Student: The target is a putative 4-hydroxy-4-methyl-2-oxoglutarate aldolase: MSQAITLERLAALDTNTVSDALDFLGLPGATYGLCPLWDCPKIVGRASTIQLGPKTDAKPAVHLISPVIDAVVTDDRVLVIAGGADGISCWGDILANAARVKSVRGSVIDGLSRDIEGSESIGYPVYGRGVTMISARNRVIQIDSGKPVQMAGVTVHEDDYVIADRCGAVFVPAARIEEVLDLGERIAKRQDGMVAAVRSGRSVAEVMHDKEFEAINSK

The starting binder is a nanobody, numbered sequentially rather than by an antibody scheme: QVQLVESGGGLVQAGGSLRLSCAASGRNVGYYSLAWFRRAPGKEREFVAAIRWNGGKTYYTDSVKGRFTISRDHAKNTVSLQMNSLRPEDTAVYYCAASFLRIRTKEEASSWGQGTRVTVSA

Computed backbone of the complex, before any changes:
Amino acid sequence: MSQAITLERLAALDTNTVSDALDFLGLPGATYGLCPLWDCPKIVGRASTIQLGPKTDAKPAVHLISPVIDAVVTDDRVLVIAGGADGISCWGDILANAARVKSVRGSVIDGLSRDIEGSESIGYPVYGRGVTMISARNRVIQIDSGKPVQMAGVTVHEDDYVIADRCGAVFVPAARIEEVLDLGERIAKRQDGMVAAVRSGRSVAEVMHDKEFEAINSK
Amino acid sequence: QVQLVESGGGLVQAGGSLRLSCAASGRNVGYYSLAWFRRAPGKEREFVAAIRWNGGKTYYTDSVKGRFTISRDHAKNTVSLQMNSLRPEDTAVYYCAASFLRIRTKEEASSWGQGTRVTVSA
């Protein structure tokens, strides 16, 4: 399946449906506490992983996150940033503007962001644990990129699939994406049928236990 | 899936101008890159111009650079092709195309419009 079609299919789902598919398959990937930091558009893309950590005593060689942005050459990247410090931002409007120029789809941060009005004004989606005005300068540096990171307790690899919406962020292992999409599409179809039945006046208790809707998803 | 409807085709004399429009609709339309292709009689569809999903960056085939301008209106979900200094060899059916990623070849497109005919008379 082409990469463009795979991303199109993921974008047609939501975090709730993808999370349900992961649960059925016994896979991790749904997170807690990584929320939109403004009224963000949905994010769909492939992870570019970035590990942050505390500043050392040596002069910082820090170009915080910016080398990863400069290296972007495809239209499917989502920055996945781990290791934010309590109370300290690791994202702001300069980085958001640079990422937008590179057509980065958005940022998901296990940490905080500053300059929310700046990100919002250019439509750049930022998901994270919250906001702060306190700069990363002299506090937080980039340790590595392209390696596995921990995002709210979920291991995320470079090129894993990312979907984020109003309910938060979900990561899907790259090797399992078609399986998750196939099941997620069946789950979404089942849910649409259940909602239609309830809207037509059927008892919600009956709809929730109706094997007709189970059969739609069992294939 | 994105639905694409082209308009603005017609007959125009060489040296003239014409503006094509493509209305894009459907779920997540703002995440798609959009492009124009064309098919002259007896030929395969060829790339004309493209614009990235977030606007800004544009691409053109060499034969139309400086004469054609692609633009996108995100509020109306339309993509336009302003065609200036038209030549008889620009005669073709023009197709709007969409993909979640960049589009440079017909194989990269996931959705197509029905096409609009442009005839440039000598």
């Amino acid at each position: 399946m082409s990469q463009a079609i795979t991303l199109e299919r993921l974008a047609a789902l939501d975090t709730n449906t993808v999370s349900d598919a992961l649960d059925f398959l016994g896979l991790p990937g749904a997170t807690y506490g990584l929320c939109p930091l403004w009224d963000c558009p949905k994010i769909v893309g492939r992870a570019s992983t970035i590990q942050l950590g505390p500043k050392t005593d040596a002069k910082p060689a820090v170009h915080l996150i910016s080398p990863v942005i400069d290296a972007v050459v495809t239209d499917d990247r989502v920055l996945v940033i781990a290791g934010g410090a309590d109370g300290i931002s690791c994202w702001g409007d300069i980085l958001a503007n640079a990422a937008r120029v590179k057509s980065v789809r958005g940022s998901v941060i296990d940490g905080l962001s500053r300059d929310i009005e700046g990100s919002e004004s250019i439509g750049y989606p930022v998901y994270g644990r919250g906001v702060t005005m306190i700069s990363a300068r002299n506090r937080v540096i980039q340790i590595d990129s392209g390696k596995p990171v921990q995002m709210a307790g979920v291991t995320v690899h470079e090129d894993d699939y990312v979907i984020a919406d109003r309910c938060g962020a979900v990561f899907v292992p790259a090797a399992r994406i078609e399986e998750v999409l196939d099941l997620g599409e069946r789950i979404a179809k089942r849910q649409d049928g259940m909602v239609a039945a309830v809207r037509s006046g059927r008892s919600v208790a009956e709809v929730m236990h109706d094997k007709e809707f189970e059969a739609i998803n069992s294939k | 899936q994105v639905q694409l409807v082209e308009s603005g085709g017609g007959l125009v004399q060489a040296g003239g101008s014409l503006r094509l429009s493509c209305a894009a609709s459907g779920r997540n339309v703002g995440y798609y890159s959009l492009a124009w292709f064309r098919r002259a009689p007896g030929k395969e569809r060829e790339f004309v111009a493209a614009i990235r999903w977030n606007g800004g960056k544009t691409y053109y085939t060499d034969s139309v650079k400086g004469r054609f301008t692609i633009s996108r209106d995100h509020a109306k979900n339309t993509v336009s092709l302003q065609m200036n200094s038209l030549r008889p060899e620009d005669t073709a059916v023009y197709y709007c195309a969409a993909s979640f990623l960049r589009i440079r070849t017909k194989e990269e497109a996931s959705s197509w419009g029905q096409g609009t005919r442009v005839t440039v008379s000598a």

Where does it sit?

Tutor: Its three CDR loops cover the target's first helix, from Gln3 to Ala12, and patches around Lys42, Asp75 and Arg100 to Arg105. All structures and outcomes here are computed, not measured.

Student: The first design has asparagine in place of Leu101, which in CDR3 rests against the target's Gln3, Ala4, Leu7, Asp75 and Asp76. What happens?

Tutor: Predicted affinity falls sharply, and no reliable pose emerges. A polar amide probably suits this partly hydrophobic patch poorly.

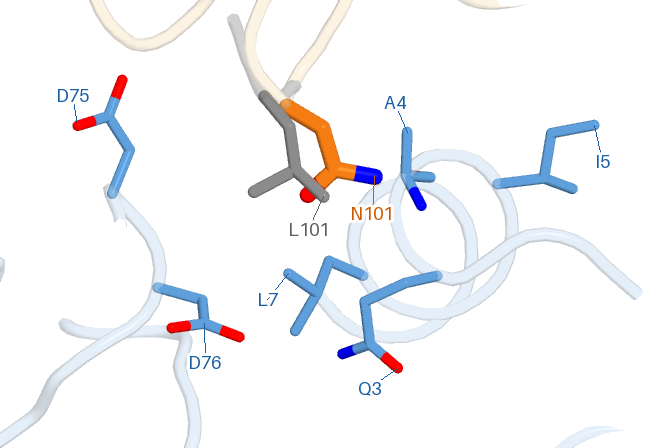
Asparagine (orange) in place of Leu101 (gray), overlaid on the earlier pose near target Ala4, Leu7 and Asp76 (blue). Throughout, dashed lines are the polar contacts of just the one model drawn; some don't hold up in repeat predictions, and the text doesn't count them.

Student: And tryptophan in place of Ser99, a CDR3 residue that grazes target Ala4?

Tutor: That is predicted to impair binding severely. The nanobody cannot be placed with confidence, perhaps because the large ring finds no room.

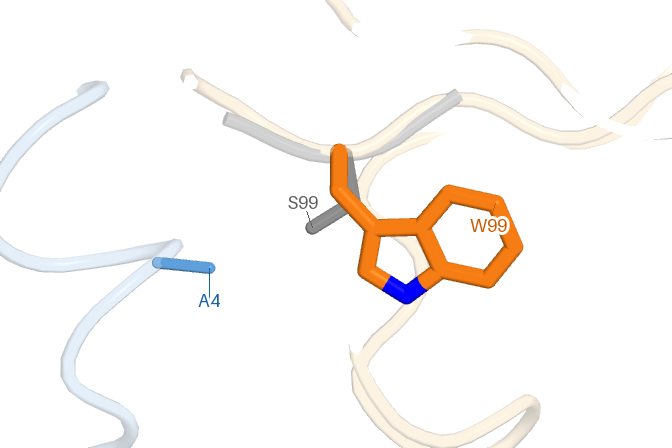
Tryptophan in place of Ser99, overlaid on the earlier pose near target Ala4.

Student: What about threonine in place of Ser110, in CDR3, which brushes target Ile5 and Glu8?

Tutor: Computed binding goes up, making this the baseline. Threonine packs against Ile5 and hydrogen-bonds to Glu8. Its extra methyl probably adds hydrophobic contact while orienting the hydroxyl.

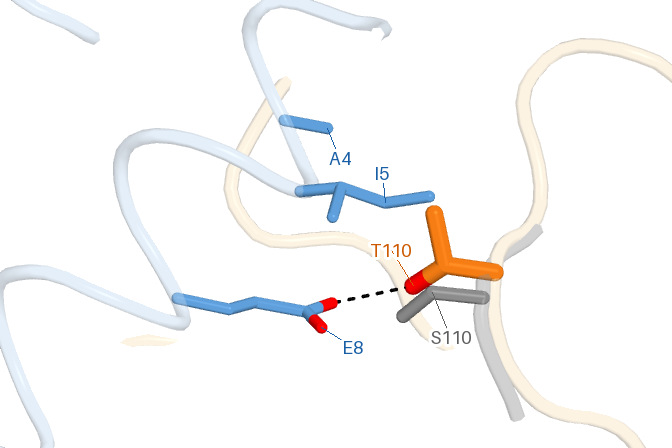
Threonine in place of Ser110, with target Ile5 and Glu8.

Student: In CDR2, Asn54 hydrogen-bonds to the target's Ser103 and Arg100 backbone. How does glutamine in place of Asn54 fare?

Tutor: It is predicted to bind far more weakly. Glutamine leans on Arg100 without those bonds, and binder Arg52 loses its salt bridge to target Asp75. The amide apparently needs asparagine's exact reach.

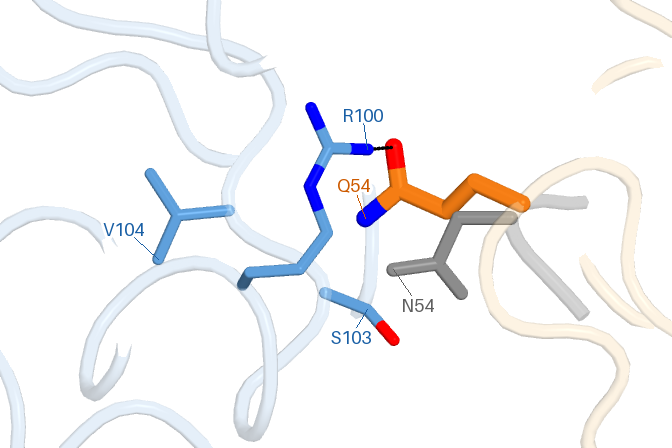
Glutamine in place of Asn54, with target Arg100 and Ser103.

Student: And asparagine in place of Arg102, in CDR3, which only skims target Asp75?

Tutor: It is predicted to be tolerated, with no real gain, so the baseline stays. Contact remains marginal, suggesting the positive charge contributes little.

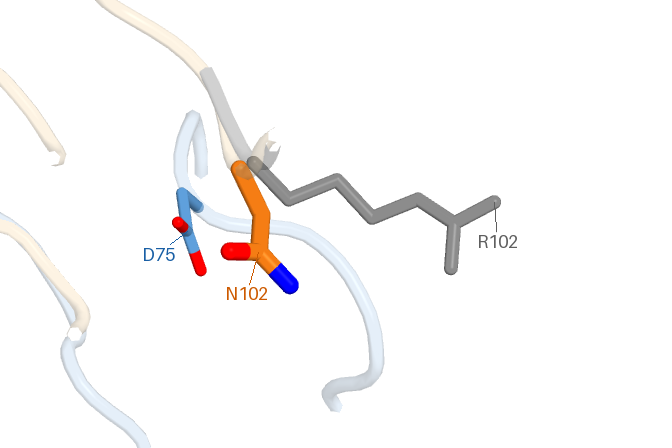
Asparagine in place of Arg102, with target Asp75.

Student: What does valine in place of Gly56 do? That CDR2 glycine has no lasting target contact.

Tutor: Predicted affinity rises, and valine joins Thr110 in the baseline. It lies against target Arg100 and Val101, probably covering nonpolar surface that glycine cannot reach. Binder Phe100 also gains contact with target Val44, while binder Arg52 stops packing against target Ser103.

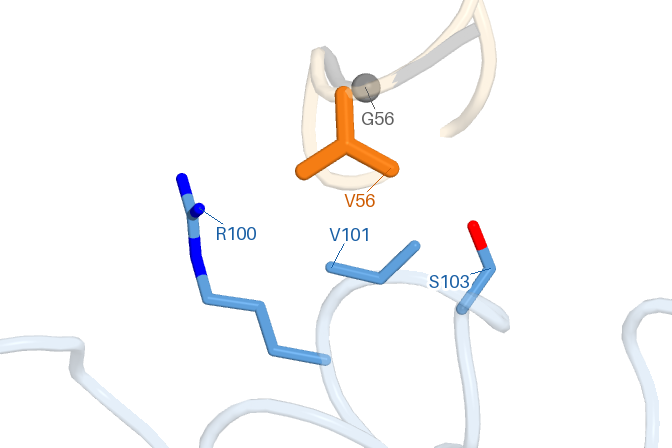
Valine in place of Gly56, with target Arg100 and Val101.

Student: How about glutamate in place of Tyr32, whose ring in CDR1 rests on target Glu8?

Tutor: Computed binding goes down. Glutamate makes no consistent contact, and binder Phe100 loses target Ala11. Losing the ring and bringing two negative charges near each other may both contribute.

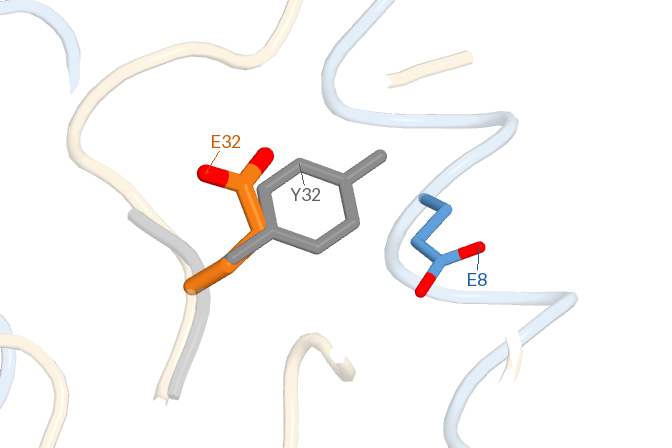
Glutamate in place of Tyr32, with target Glu8.

Student: In CDR2, Arg52 forms a salt bridge with target Asp75 and a hydrogen bond with target Ser103. What follows with asparagine in place of Arg52?

Tutor: This design is predicted to bind more tightly and becomes the baseline. Asparagine hydrogen-bonds to both residues, while binder Lys57 takes over the salt bridge. Binder Phe100 and Thr110 gain contacts with target Glu8, though binder Val56 loses target Arg100. The shorter side chain may let the loops settle better.

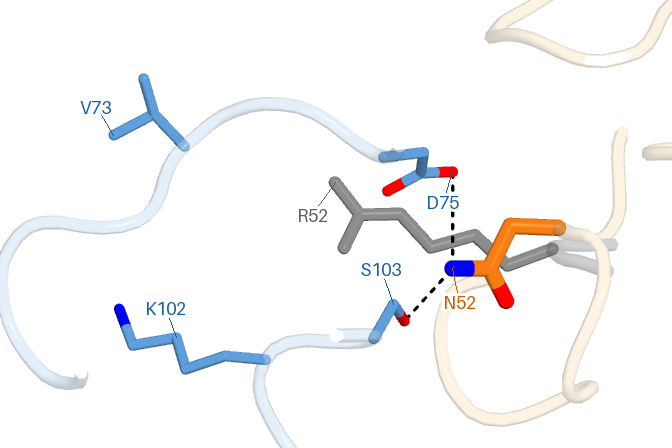
Asparagine in place of Arg52, with target Asp75 and Ser103.

Student: And threonine in place of Arg27, in CDR1, now only glancing off target Ala12?

Tutor: Predicted affinity holds about level, and the baseline keeps arginine. Threonine has no persistent contact, so this position seems peripheral.

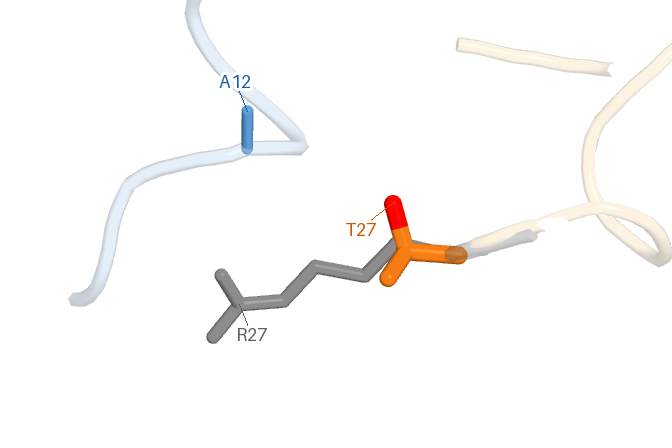
Threonine in place of Arg27, with target Ala12.

Student: What about leucine in place of Ser33, a CDR1 residue scarcely reaching target Asp75?

Tutor: The mutation is predicted to be very damaging. Leucine merely brushes target Asp75 and Arg105, while the binder loses its Lys57 salt bridge and contacts from Trp53 and Asn54 to target Ser103. The added bulk probably displaces CDR2.

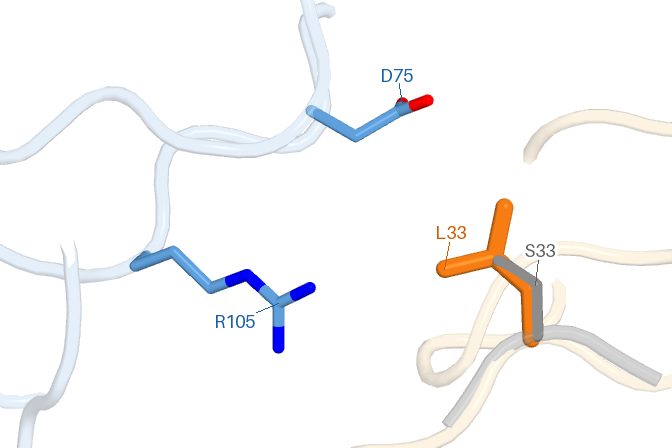
Leucine in place of Ser33, with target Asp75 and Arg105.

Student: Trp53 in CDR2 lies across target Asp75, Ser103 and Arg105, and hydrogen-bonds to the Ser103 backbone. What happens with glutamate in place of Trp53?

Tutor: Predicted affinity falls. Glutamate forms a salt bridge with Arg105 but sits near the negative Asp75, and binder Asn54 lets go of Ser103. One ion pair apparently cannot offset repulsion and the loss of a broad ring.

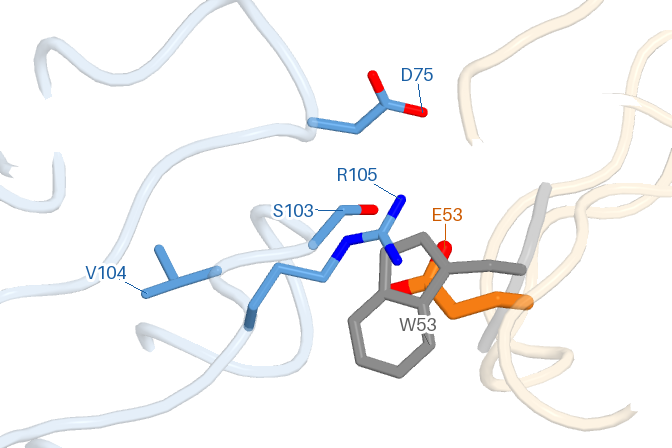
Glutamate in place of Trp53, with target Asp75, Ser103 and Arg105.

Student: And glutamine in place of Trp53, against those same residues?

Tutor: That too is predicted to impair binding. Glutamine hydrogen-bonds to Asp75 and the Ser103 backbone and touches Arg105, but binder Asn52 and Lys57 lose their bonds to Asp75. Since glutamine is neutral, the missing ring is the likelier shared cause.

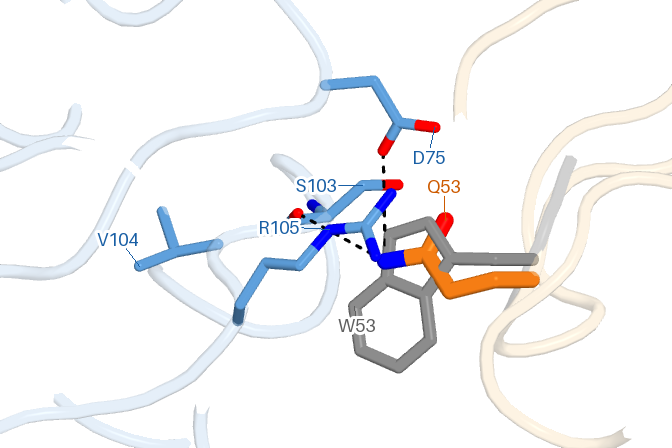
Glutamine in place of Trp53, with target Asp75, Ser103 and Arg105.

Student: How does serine in place of Thr105 fare, at a CDR3 position without regular target contact?

Tutor: Computed binding is essentially unchanged, so the baseline stands. Serine does not engage the target either. A backbone hydrogen bond from binder Phe100 to target Glu8 disappears, seemingly at little cost.

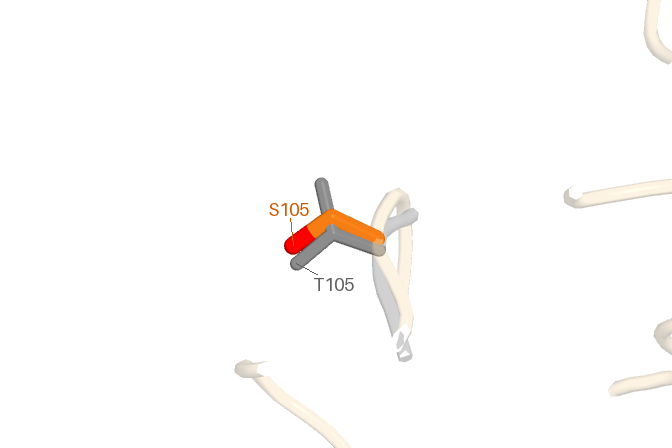
Serine in place of Thr105, with no target residue close enough to draw.

Student: Phe100 in CDR3 nestles among target Ala4, Leu7, Glu8, Ala11, Val44 and Arg105. What about glutamine in place of Phe100?

Tutor: Computed binding goes down steeply. Glutamine retains only the Leu7 contact and a backbone hydrogen bond to Arg105, and binder Thr110 loses target Ile5 and Glu8. The ring probably fills a largely hydrophobic hollow and anchors CDR3.

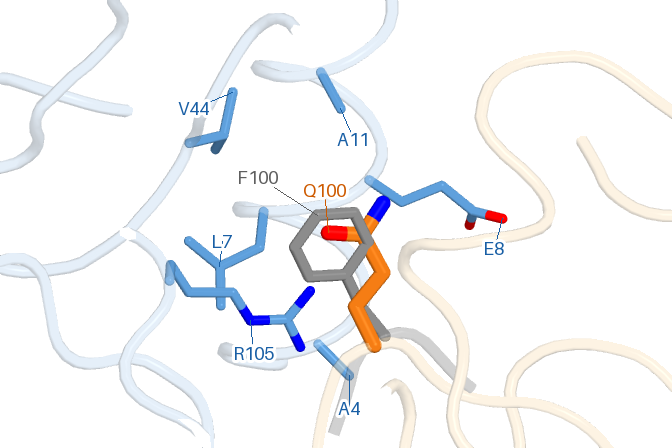
Glutamine in place of Phe100, with target Leu7, Ala11, Val44 and Arg105.

Student: And phenylalanine in place of Tyr32, which still rests on target Glu8?

Tutor: It is predicted to bind about equally well, and tyrosine stays. Phenylalanine keeps the Glu8 contact, suggesting that the ring matters more than the hydroxyl.

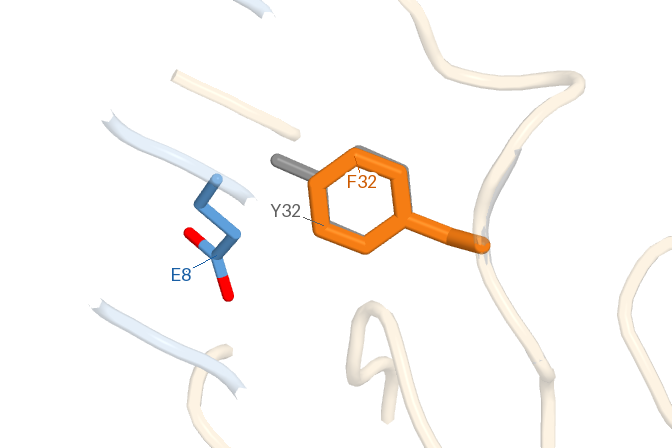
Phenylalanine in place of Tyr32, with target Glu8.

Student: What about glycine in place of Asn54, given that asparagine's hydrogen bonds to target Arg100 and Ser103?

Tutor: Predicted affinity falls a long way. Glycine hardly reaches Arg100, and binder Asn52, Trp53 and Lys57 each lose a polar bond. Together with the glutamine result, this suggests asparagine organizes the surrounding CDR2 contacts.

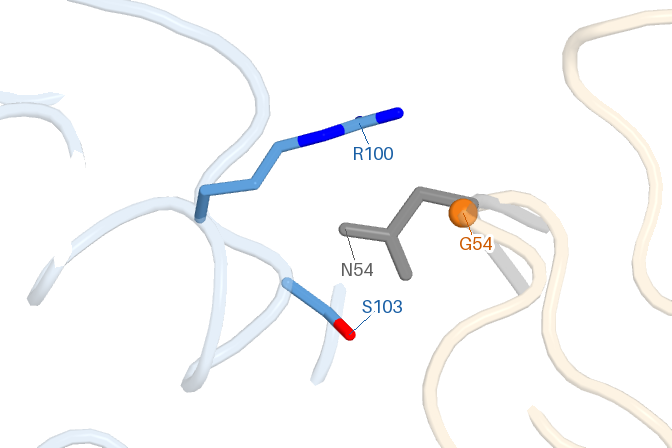
Glycine in place of Asn54, with target Arg100 and Ser103.

Student: Which design ranks best overall?

Tutor: The one carrying Asn52, Val56 and Thr110, predicted to bind far more tightly than the start: QVQLVESGGGLVQAGGSLRLSCAASGRNVGYYSLAWFRRAPGKEREFVAAINWNGVKTYYTDSVKGRFTISRDHAKNTVSLQMNSLRPEDTAVYYCAASFLRIRTKEEATSWGQGTRVTVSA

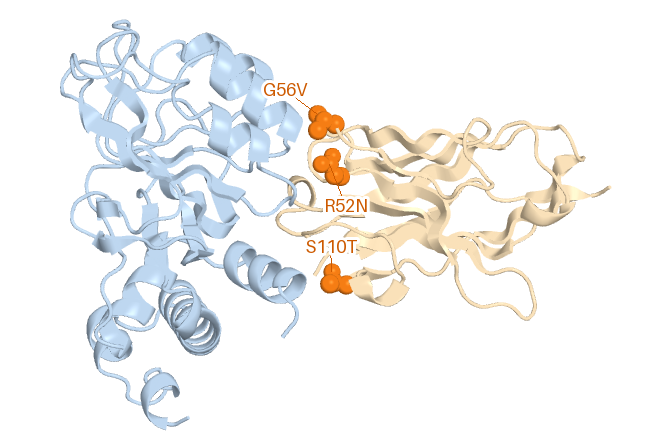
The final complex, with the target pale blue, the binder pale orange and its Asn52, Val56 and Thr110 side chains as orange spheres.

Student: So what does this target want from a binder?

Tutor: In CDR3, the predictions favor hydrophobic Phe100 and Leu101 against the target's first helix, with Thr110 offering both a methyl and a hydroxyl. In CDR2, they favor short amides at 52 and 54 flanking a broad Trp53, a small hydrophobic residue at 56 against target Val101, and Lys57 paired with target Asp75. In CDR1, an aromatic ring at 32 suits target Glu8.

Binder positions 27, 102 and 105 tolerate the mutations tried. The predictions argue against bulky replacements for Ser33 or Ser99, polar replacements for Trp53, Phe100 or Leu101, lengthening or removing the Asn54 side chain, and negative charge beside the target's Glu8 or Asp75.